Substitutions in a nanobody designed against ParE

The target is the plasmid stabilization system protein ParE from Alphaproteobacteria: MLPVRLSPRTLADRDRLFAFLVEMSPQVADRAMAVLQDALGDIGKFPRLGRPGPPGYRRLVVRFGQGGYEVRYRIVPDAVLVTRIFHTREDR

The starting nanobody, numbered sequentially along its chain, is the first template: QVQLVESGGGLVQPGGSLRLSCAASGSISSFIAIGWYRQAPGEQRESVASMIRRYEDNYADSVKGRFTISRDNAKNTVALQMNSLKPEDTAVYYCHAEATVGGRPVEYWGQGTQVTVSS

Folding the sequences together gives this model.
Amino acid sequence: MLPVRLSPRTLADRDRLFAFLVEMSPQVADRAMAVLQDALGDIGKFPRLGRPGPPGYRRLVVRFGQGGYEVRYRIVPDAVLVTRIFHTREDR
Amino acid sequence: QVQLVESGGGLVQPGGSLRLSCAASGSISSFIAIGWYRQAPGEQRESVASMIRRYEDNYADSVKGRFTISRDNAKNTVALQMNSLKPEDTAVYYCHAEATVGGRPVEYWGQGTQVTVSS
Repeated sequence: MLPVRLSPRTLADRDRLFAFLVEMSPQVADRAMAVLQDALGDIGKFPRLGRPGPPGYRRLVVRFGQGGYEVRYRIVPDAVLVTRIFHTREDR
Repeated sequence: QVQLVESGGGLVQPGGSLRLSCAASGSISSFIAIGWYRQAPGEQRESVASMIRRYEDNYADSVKGRFTISRDNAKNTVALQMNSLKPEDTAVYYCHAEATVGGRPVEYWGQGTQVTVSS
């Protein structure tokens, strides 16, 4: 089990996603944050749970509603470092 | 103690199909992940496909579009349908599961089943 650390960009990603959702529904926003928190816990317990994506990174797609969130992370010797969170419908 | 038992391996021609099955002694719905790894001689064991509770299924890029993972909760099995088989798919295929036991992550492995794709 590894500690999970969020990069500054990831914290901003989470805040942006929350702000977007809360404008539509505070209840939806709360559920989305709970789903993301659960996913962060799971990659701490099982760092290889996500599939390899770009070189050096892994990604786990968390289902939510009709879409989901992609959690991008790296496994380093003493932690799981989350580097980005995207909504699956974001223009990337 | 969870046991995983693979079946369905064999010899097949290129372009052919095989269906692997993994029977679990514990409920497959209790695993965080269950799926398939493979290892060819002289190679490292690699993930092929996995079903992950509450997340999208994973596939290795080399098998995407050709292999499909599925489960049968009534039979407590996970299957790997392998279509359009190629010689590079030749390997021992292992069922693999991840779970939490007493708050700790645990992995389980099957004994492996041989898949050989050759003329």

All structures and effects on binding described here come from computational prediction, not from laboratory experiments.

The first candidate is N58I, in CDR2. The binder's N58 hydrogen bonds to the backbone of target L49 and lies against target R51. Computationally, the binder carrying N58I binds less favorably than the template, which is kept. The model cannot place the variant reliably on the target. Isoleucine is similar in size to asparagine but has no amide, so the loss of the hydrogen bond is a likely cause.

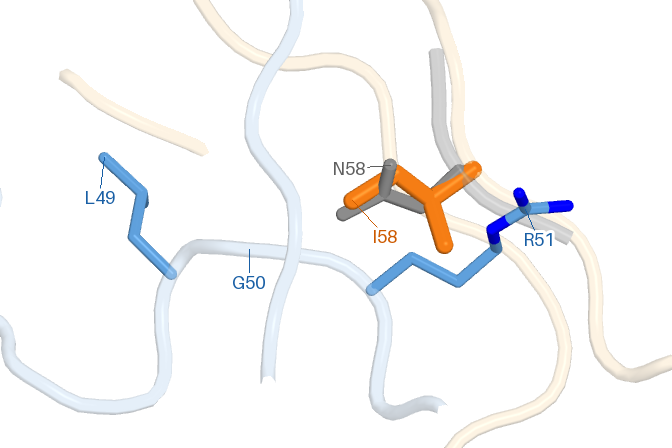
N58I beside target L49, G50 and R51, with the old side chain gray, the new one orange and target residues blue. The close-ups each come from a single predicted structure, whose polar contacts are dashed; some don't hold up in repeat predictions, and the text doesn't count them.

The neighboring substitution D57W replaces an aspartate that only grazes target R63. After D57W, the binder is predicted to hold the target about as tightly as the template does, and the template stays. Tryptophan also just brushes R63, which suggests that the added bulk finds little to rest against.

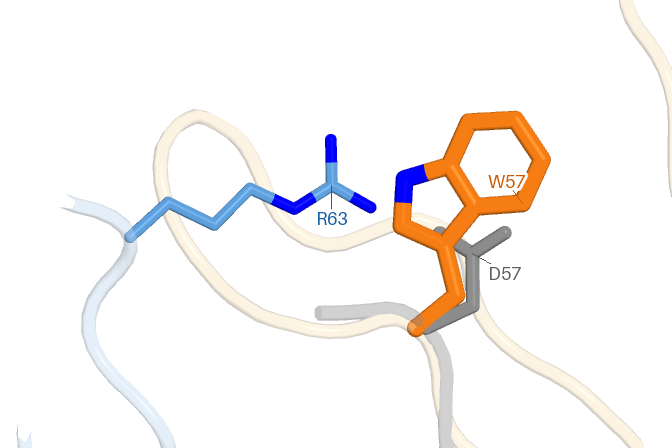
D57W beside target R63.

Y55D also lies in CDR2. The binder's Y55 nestles against target A39, D42, L49, L60 and V62, with a hydrogen bond to D42 and a backbone hydrogen bond to R63. In mutant Y55D, predicted binding is diminished, and the substitution is dropped. No dependable complex emerges. Aspartate probably leaves this largely nonpolar patch uncovered while bringing a negative charge close to target D42.

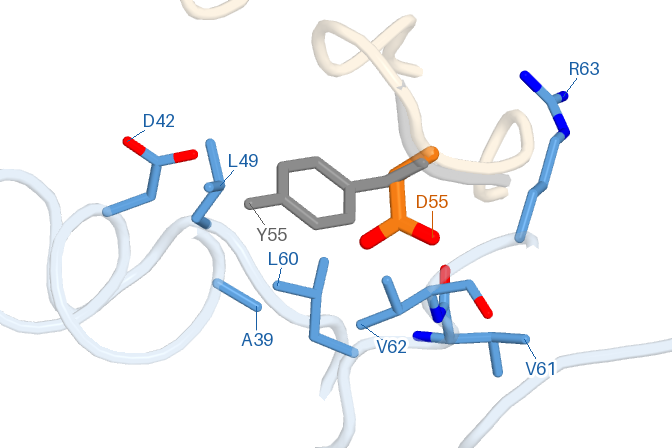
Y55D overlaid on the template's pose, with target A39, D42, L49 and L60 through R63.

In CDR1, I32Y replaces an isoleucine resting on target F46 and L49. It yields a binder expected to grip the target less firmly than the template, so isoleucine stays. The variant's position is uncertain, but a long, rigid ring with a polar tip may fit poorly where a compact aliphatic group sat.

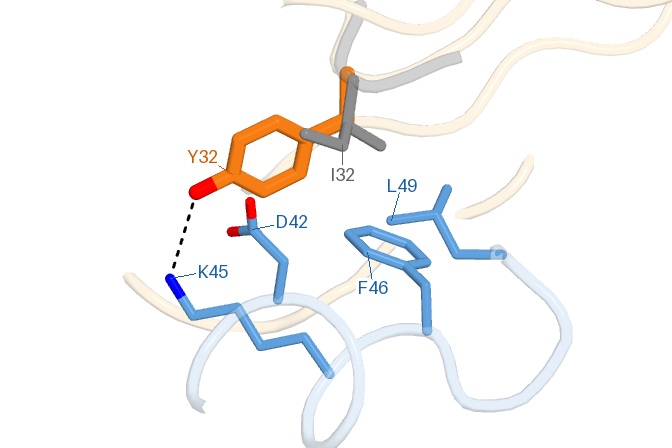
I32Y beside target D42, K45, F46 and L49.

Y55E+N58L changes both the tyrosine on the patch around target L60 and V62 and the asparagine bonded to the backbone of target L49. This variant's affinity is estimated to be lower than the template's, and it is set aside. It has no convincing docked structure. Neither substitution can be blamed alone, although the pair repeats earlier chemistry: an acid in place of the ring, and a hydrocarbon in place of the amide.

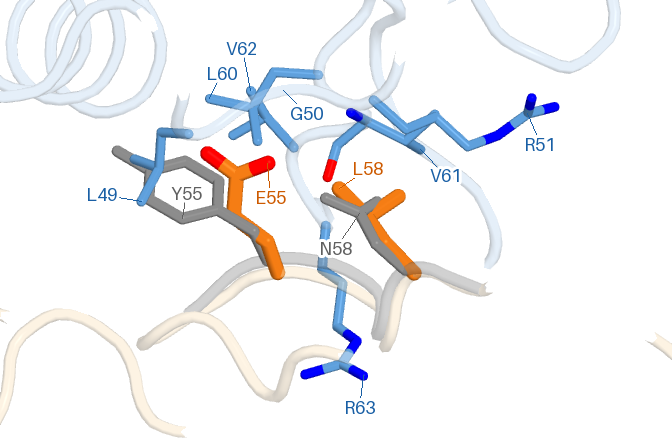
Y55E+N58L overlaid on the template's pose, with target L49 through R51 and L60 through R63.

P105V alters a CDR3 proline that sits against target F46. The prediction is that P105V weakens binding, so the template is unchanged. The model settles on no clear arrangement. Valine is also small and nonpolar, so what is missing may be proline's ring, which both restrains the backbone and packs well against aromatic side chains.

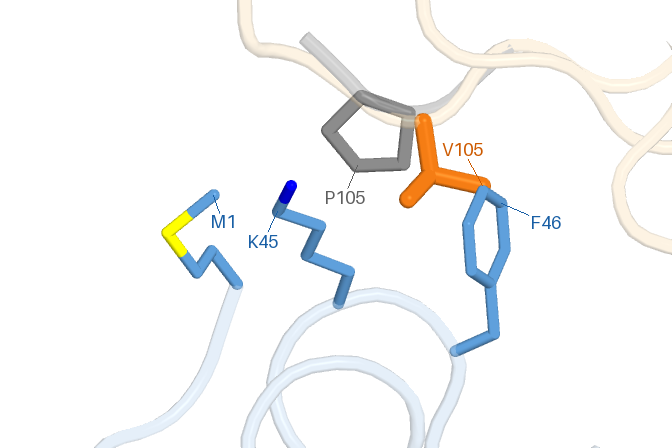
P105V overlaid on the template's pose, with target M1, K45 and F46.

A99Y+E107Q changes a CDR3 alanine at the fringe of target F46 and a glutamate that forms a salt bridge with target R48. Computationally, this binder compares unfavorably with the template and is discarded. Its placement is unreliable. Neutralizing the glutamate or crowding the loop with tyrosine could each be responsible.

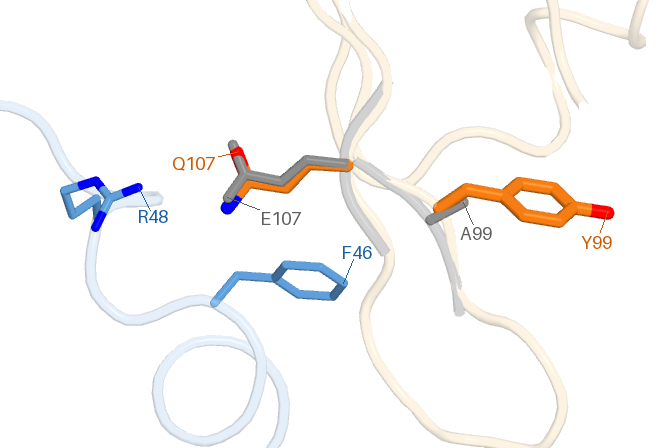
A99Y+E107Q overlaid on the template's pose, with target F46 and R48.

R54G removes a CDR2 arginine that forms a salt bridge with target D42. After R54G, the binder is predicted to hold on far more tightly than the template does, and it becomes the new template. Glycine only skims target V62 and R63, and the binder's Y55 loses its contact with target L49. These contacts do not explain the gain. Possibly glycine, with no side chain and unusual backbone freedom, lets the loop settle against the target's strand, a benefit that would outweigh an exposed salt bridge.

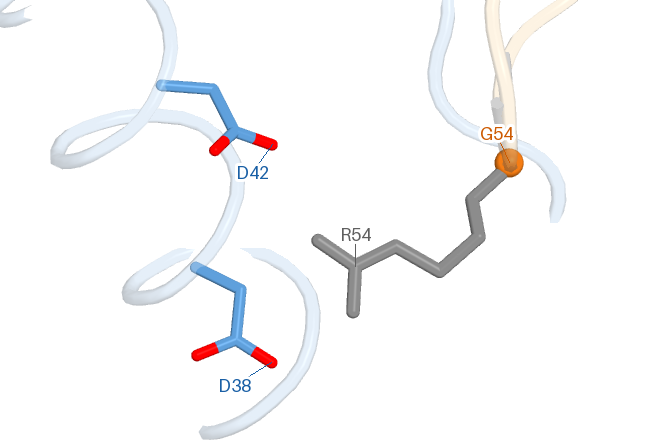
R54G with target D38 and D42.

A99W places a large aromatic group where the binder's alanine lightly touches target F46. Modelled binding is diminished in this mutant, and the template remains. Tryptophan itself still makes only glancing contact with F46. Elsewhere, binder D57 gains a salt bridge with target R63 and binder T100 meets F46, so additional contacts need not mean a better design. The bulk may disturb CDR3.

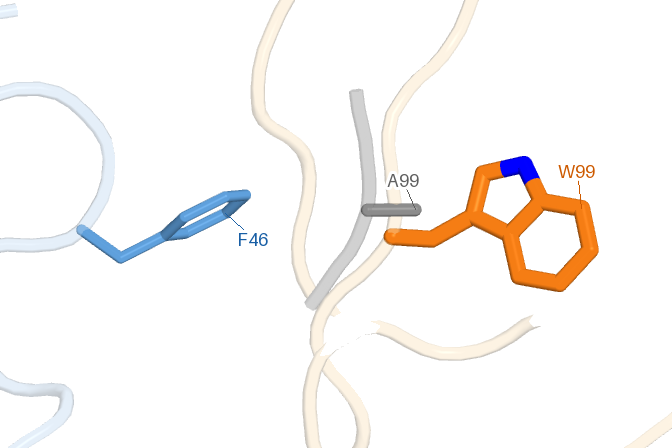
A99W beside target F46.

V106Y changes another CDR3 residue at the margin of target F46. It yields a binder predicted to grip more firmly than the template, and it is carried forward. Tyrosine has no more than the same marginal contact, so the cause is unclear. An indirect effect on the loop's shape is possible.

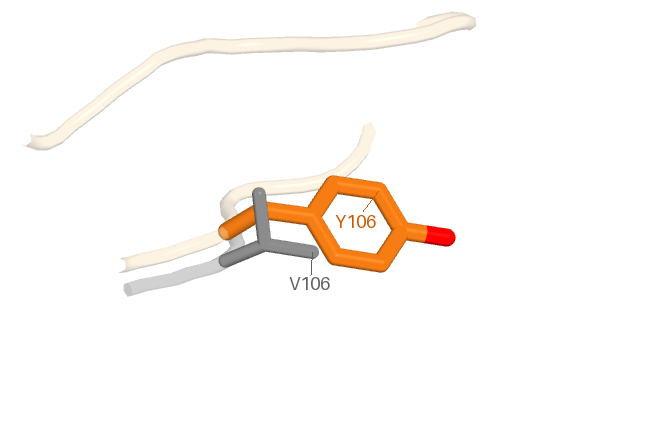
V106Y, with no target residue close enough to be drawn.

E98A shortens a CDR3 glutamate that lies against target F46. The variant's affinity is estimated to be higher than the template's, and it becomes the template. Alanine keeps the contact, and the binder's E107 now also rests on F46. Removing a charge from beside this nonpolar ring probably lowers the cost of shedding water and leaves room for closer packing.

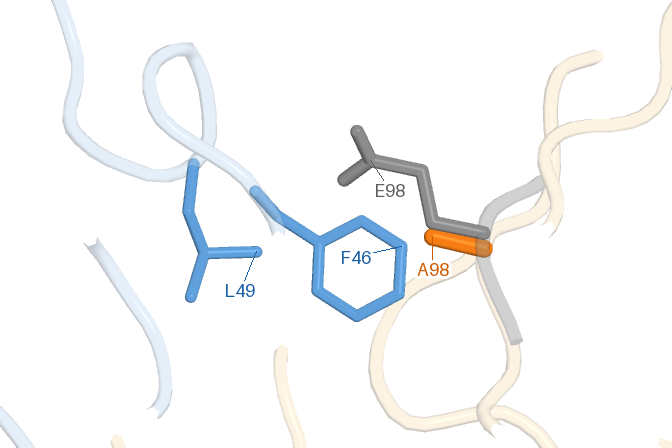
E98A beside target F46 and L49.

Y55W enlarges the CDR2 tyrosine, which now contacts target A39, D42, L60, V61 and V62 and retains its hydrogen bonds to D42 and R63. Y55W is expected to weaken binding relative to the template and is not kept. Tryptophan reaches target I43 and V71 and preserves the backbone bond to R63, but loses D42. Binder R53 pairs with D42 instead, while binder A33 and I52 gain contacts with target L49 and L60, respectively. The contacts give no clear reason for the decline, though the larger ring may strain the fit.

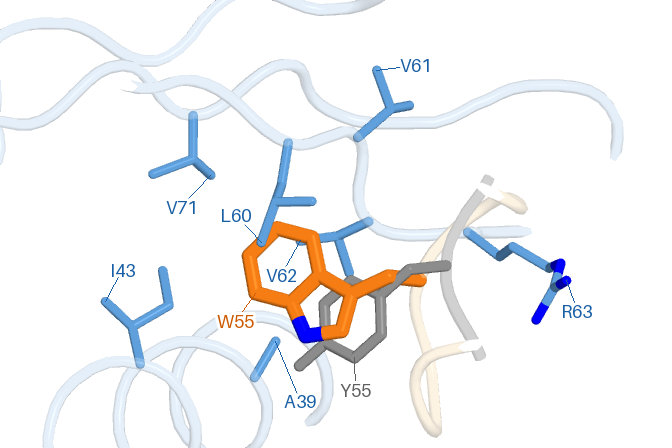
Y55W with target A39, I43, L60 through R63 and V71.

P105I replaces the CDR3 proline, which in this template lies against target K45 and F46. Computationally, the binder carrying P105I binds far less favorably than the template, and proline is retained. No trustworthy complex is obtained. As with valine, a branched hydrocarbon seems unable to reproduce proline's shape and backbone constraint.

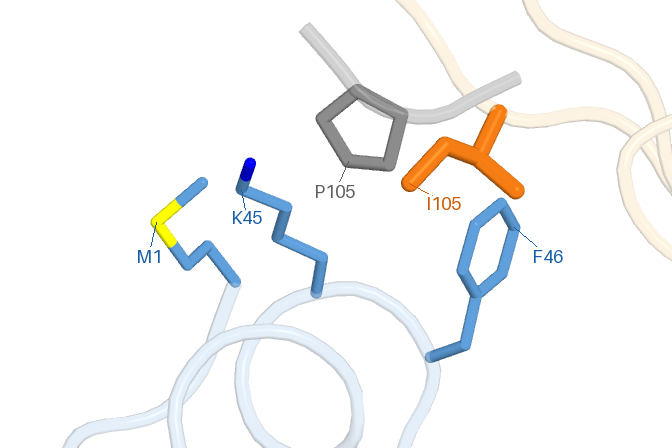
P105I beside target M1, K45 and F46.

Y55F removes only the hydroxyl from the binder's tyrosine, the group suited to hydrogen bonding with target D42. After Y55F, the binder is predicted to hold on about as tightly as the template, which keeps its tyrosine. Phenylalanine contacts target A39, I43, L60, V61 and V62 and keeps the backbone bond to R63. The gains at binder A33, I52 and R53 seen with tryptophan recur. A six-membered ring thus appears to matter more than the hydroxyl, although the R53 salt bridge with D42 may compensate for the lost bond.

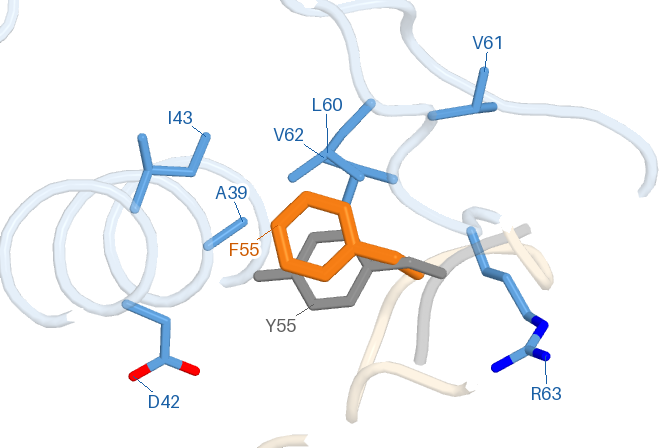
Y55F with target A39, D42, I43 and L60 through R63.

I32L+D57T changes the CDR1 isoleucine, now against target D42 and F46, and the CDR2 aspartate that grazes target R63. Predicted binding is enhanced, and this double mutant becomes the template. Leucine keeps both contacts and also reaches target L49, while threonine stays peripheral. Leucine's different branching may suit this nonpolar surface, but neither substitution is tested alone, so the credit cannot be assigned.

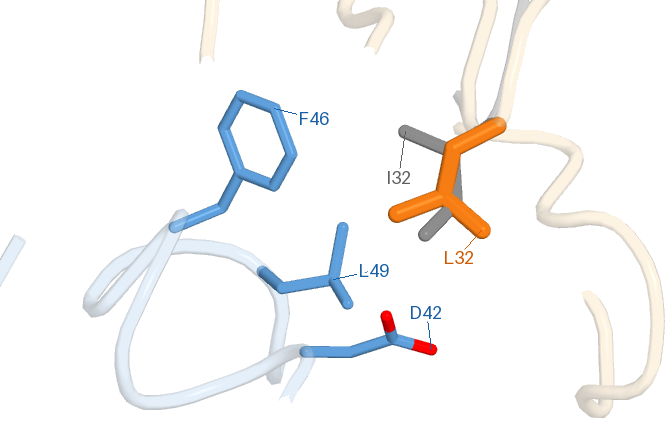
I32L beside target D42, F46 and L49.

G54L+P105M replaces the binder's glycine, now joined to target R63 by a hydrogen bond between backbones, and its proline, now against target M1, K45 and F46. The pair yields a binder expected to grip far less firmly than the template, and it is rejected. The model finds no credible placement. Leucine could hinder the close backbone approach, and methionine lacks proline's constraint, but their effects cannot be separated.

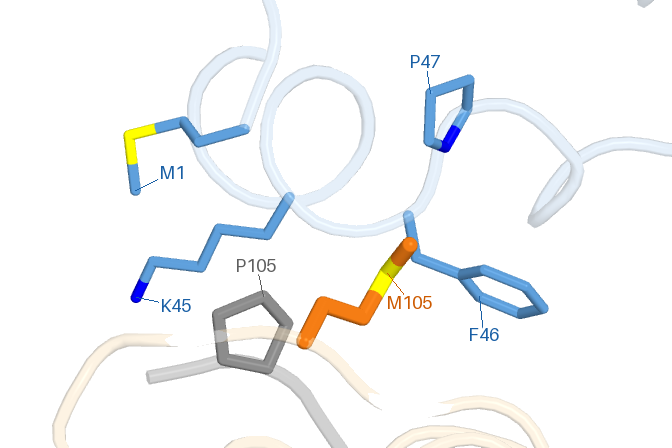
P105M beside target M1, K45, F46 and P47.

The best design carries I32L+R54G+D57T+E98A+V106Y. It has a confidently modelled interface and is predicted to bind far better than the starting nanobody. Its sequence is: QVQLVESGGGLVQPGGSLRLSCAASGSISSFLAIGWYRQAPGEQRESVASMIRGYETNYADSVKGRFTISRDNAKNTVALQMNSLKPEDTAVYYCHAAATVGGRPYEYWGQGTQVTVSS

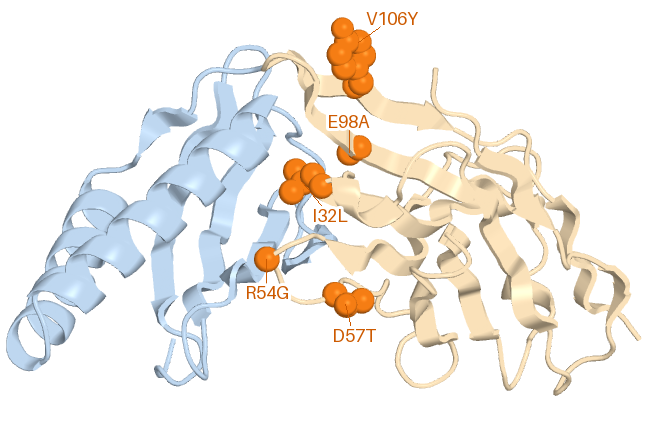
The final complex, with the target pale blue, the binder pale orange and side chains that differ from the start as orange spheres.

Against this target, the predictions favor a CDR2 that lies close along the target's strand, with binder G54, Y55 and E56 making backbone hydrogen bonds to target R63 and V61. Glycine is preferred at binder position 54, and tyrosine or phenylalanine at 55 to cover target A39, L60 and V62. Binder N58 supplies an amide for the backbone of target L49, and framework D61 pairs with target R51. Around target F46 and L49, the predictions favor compact nonpolar binder residues: L32, I52, A98 and especially P105. Tyrosine is favored at binder position 106 for unclear reasons, while 57 appears tolerant. They disfavor acids or tryptophan at 55, loss of the amide at 58, tyrosine at 32, bulky aromatics at 99, and each replacement tried for the proline at 105.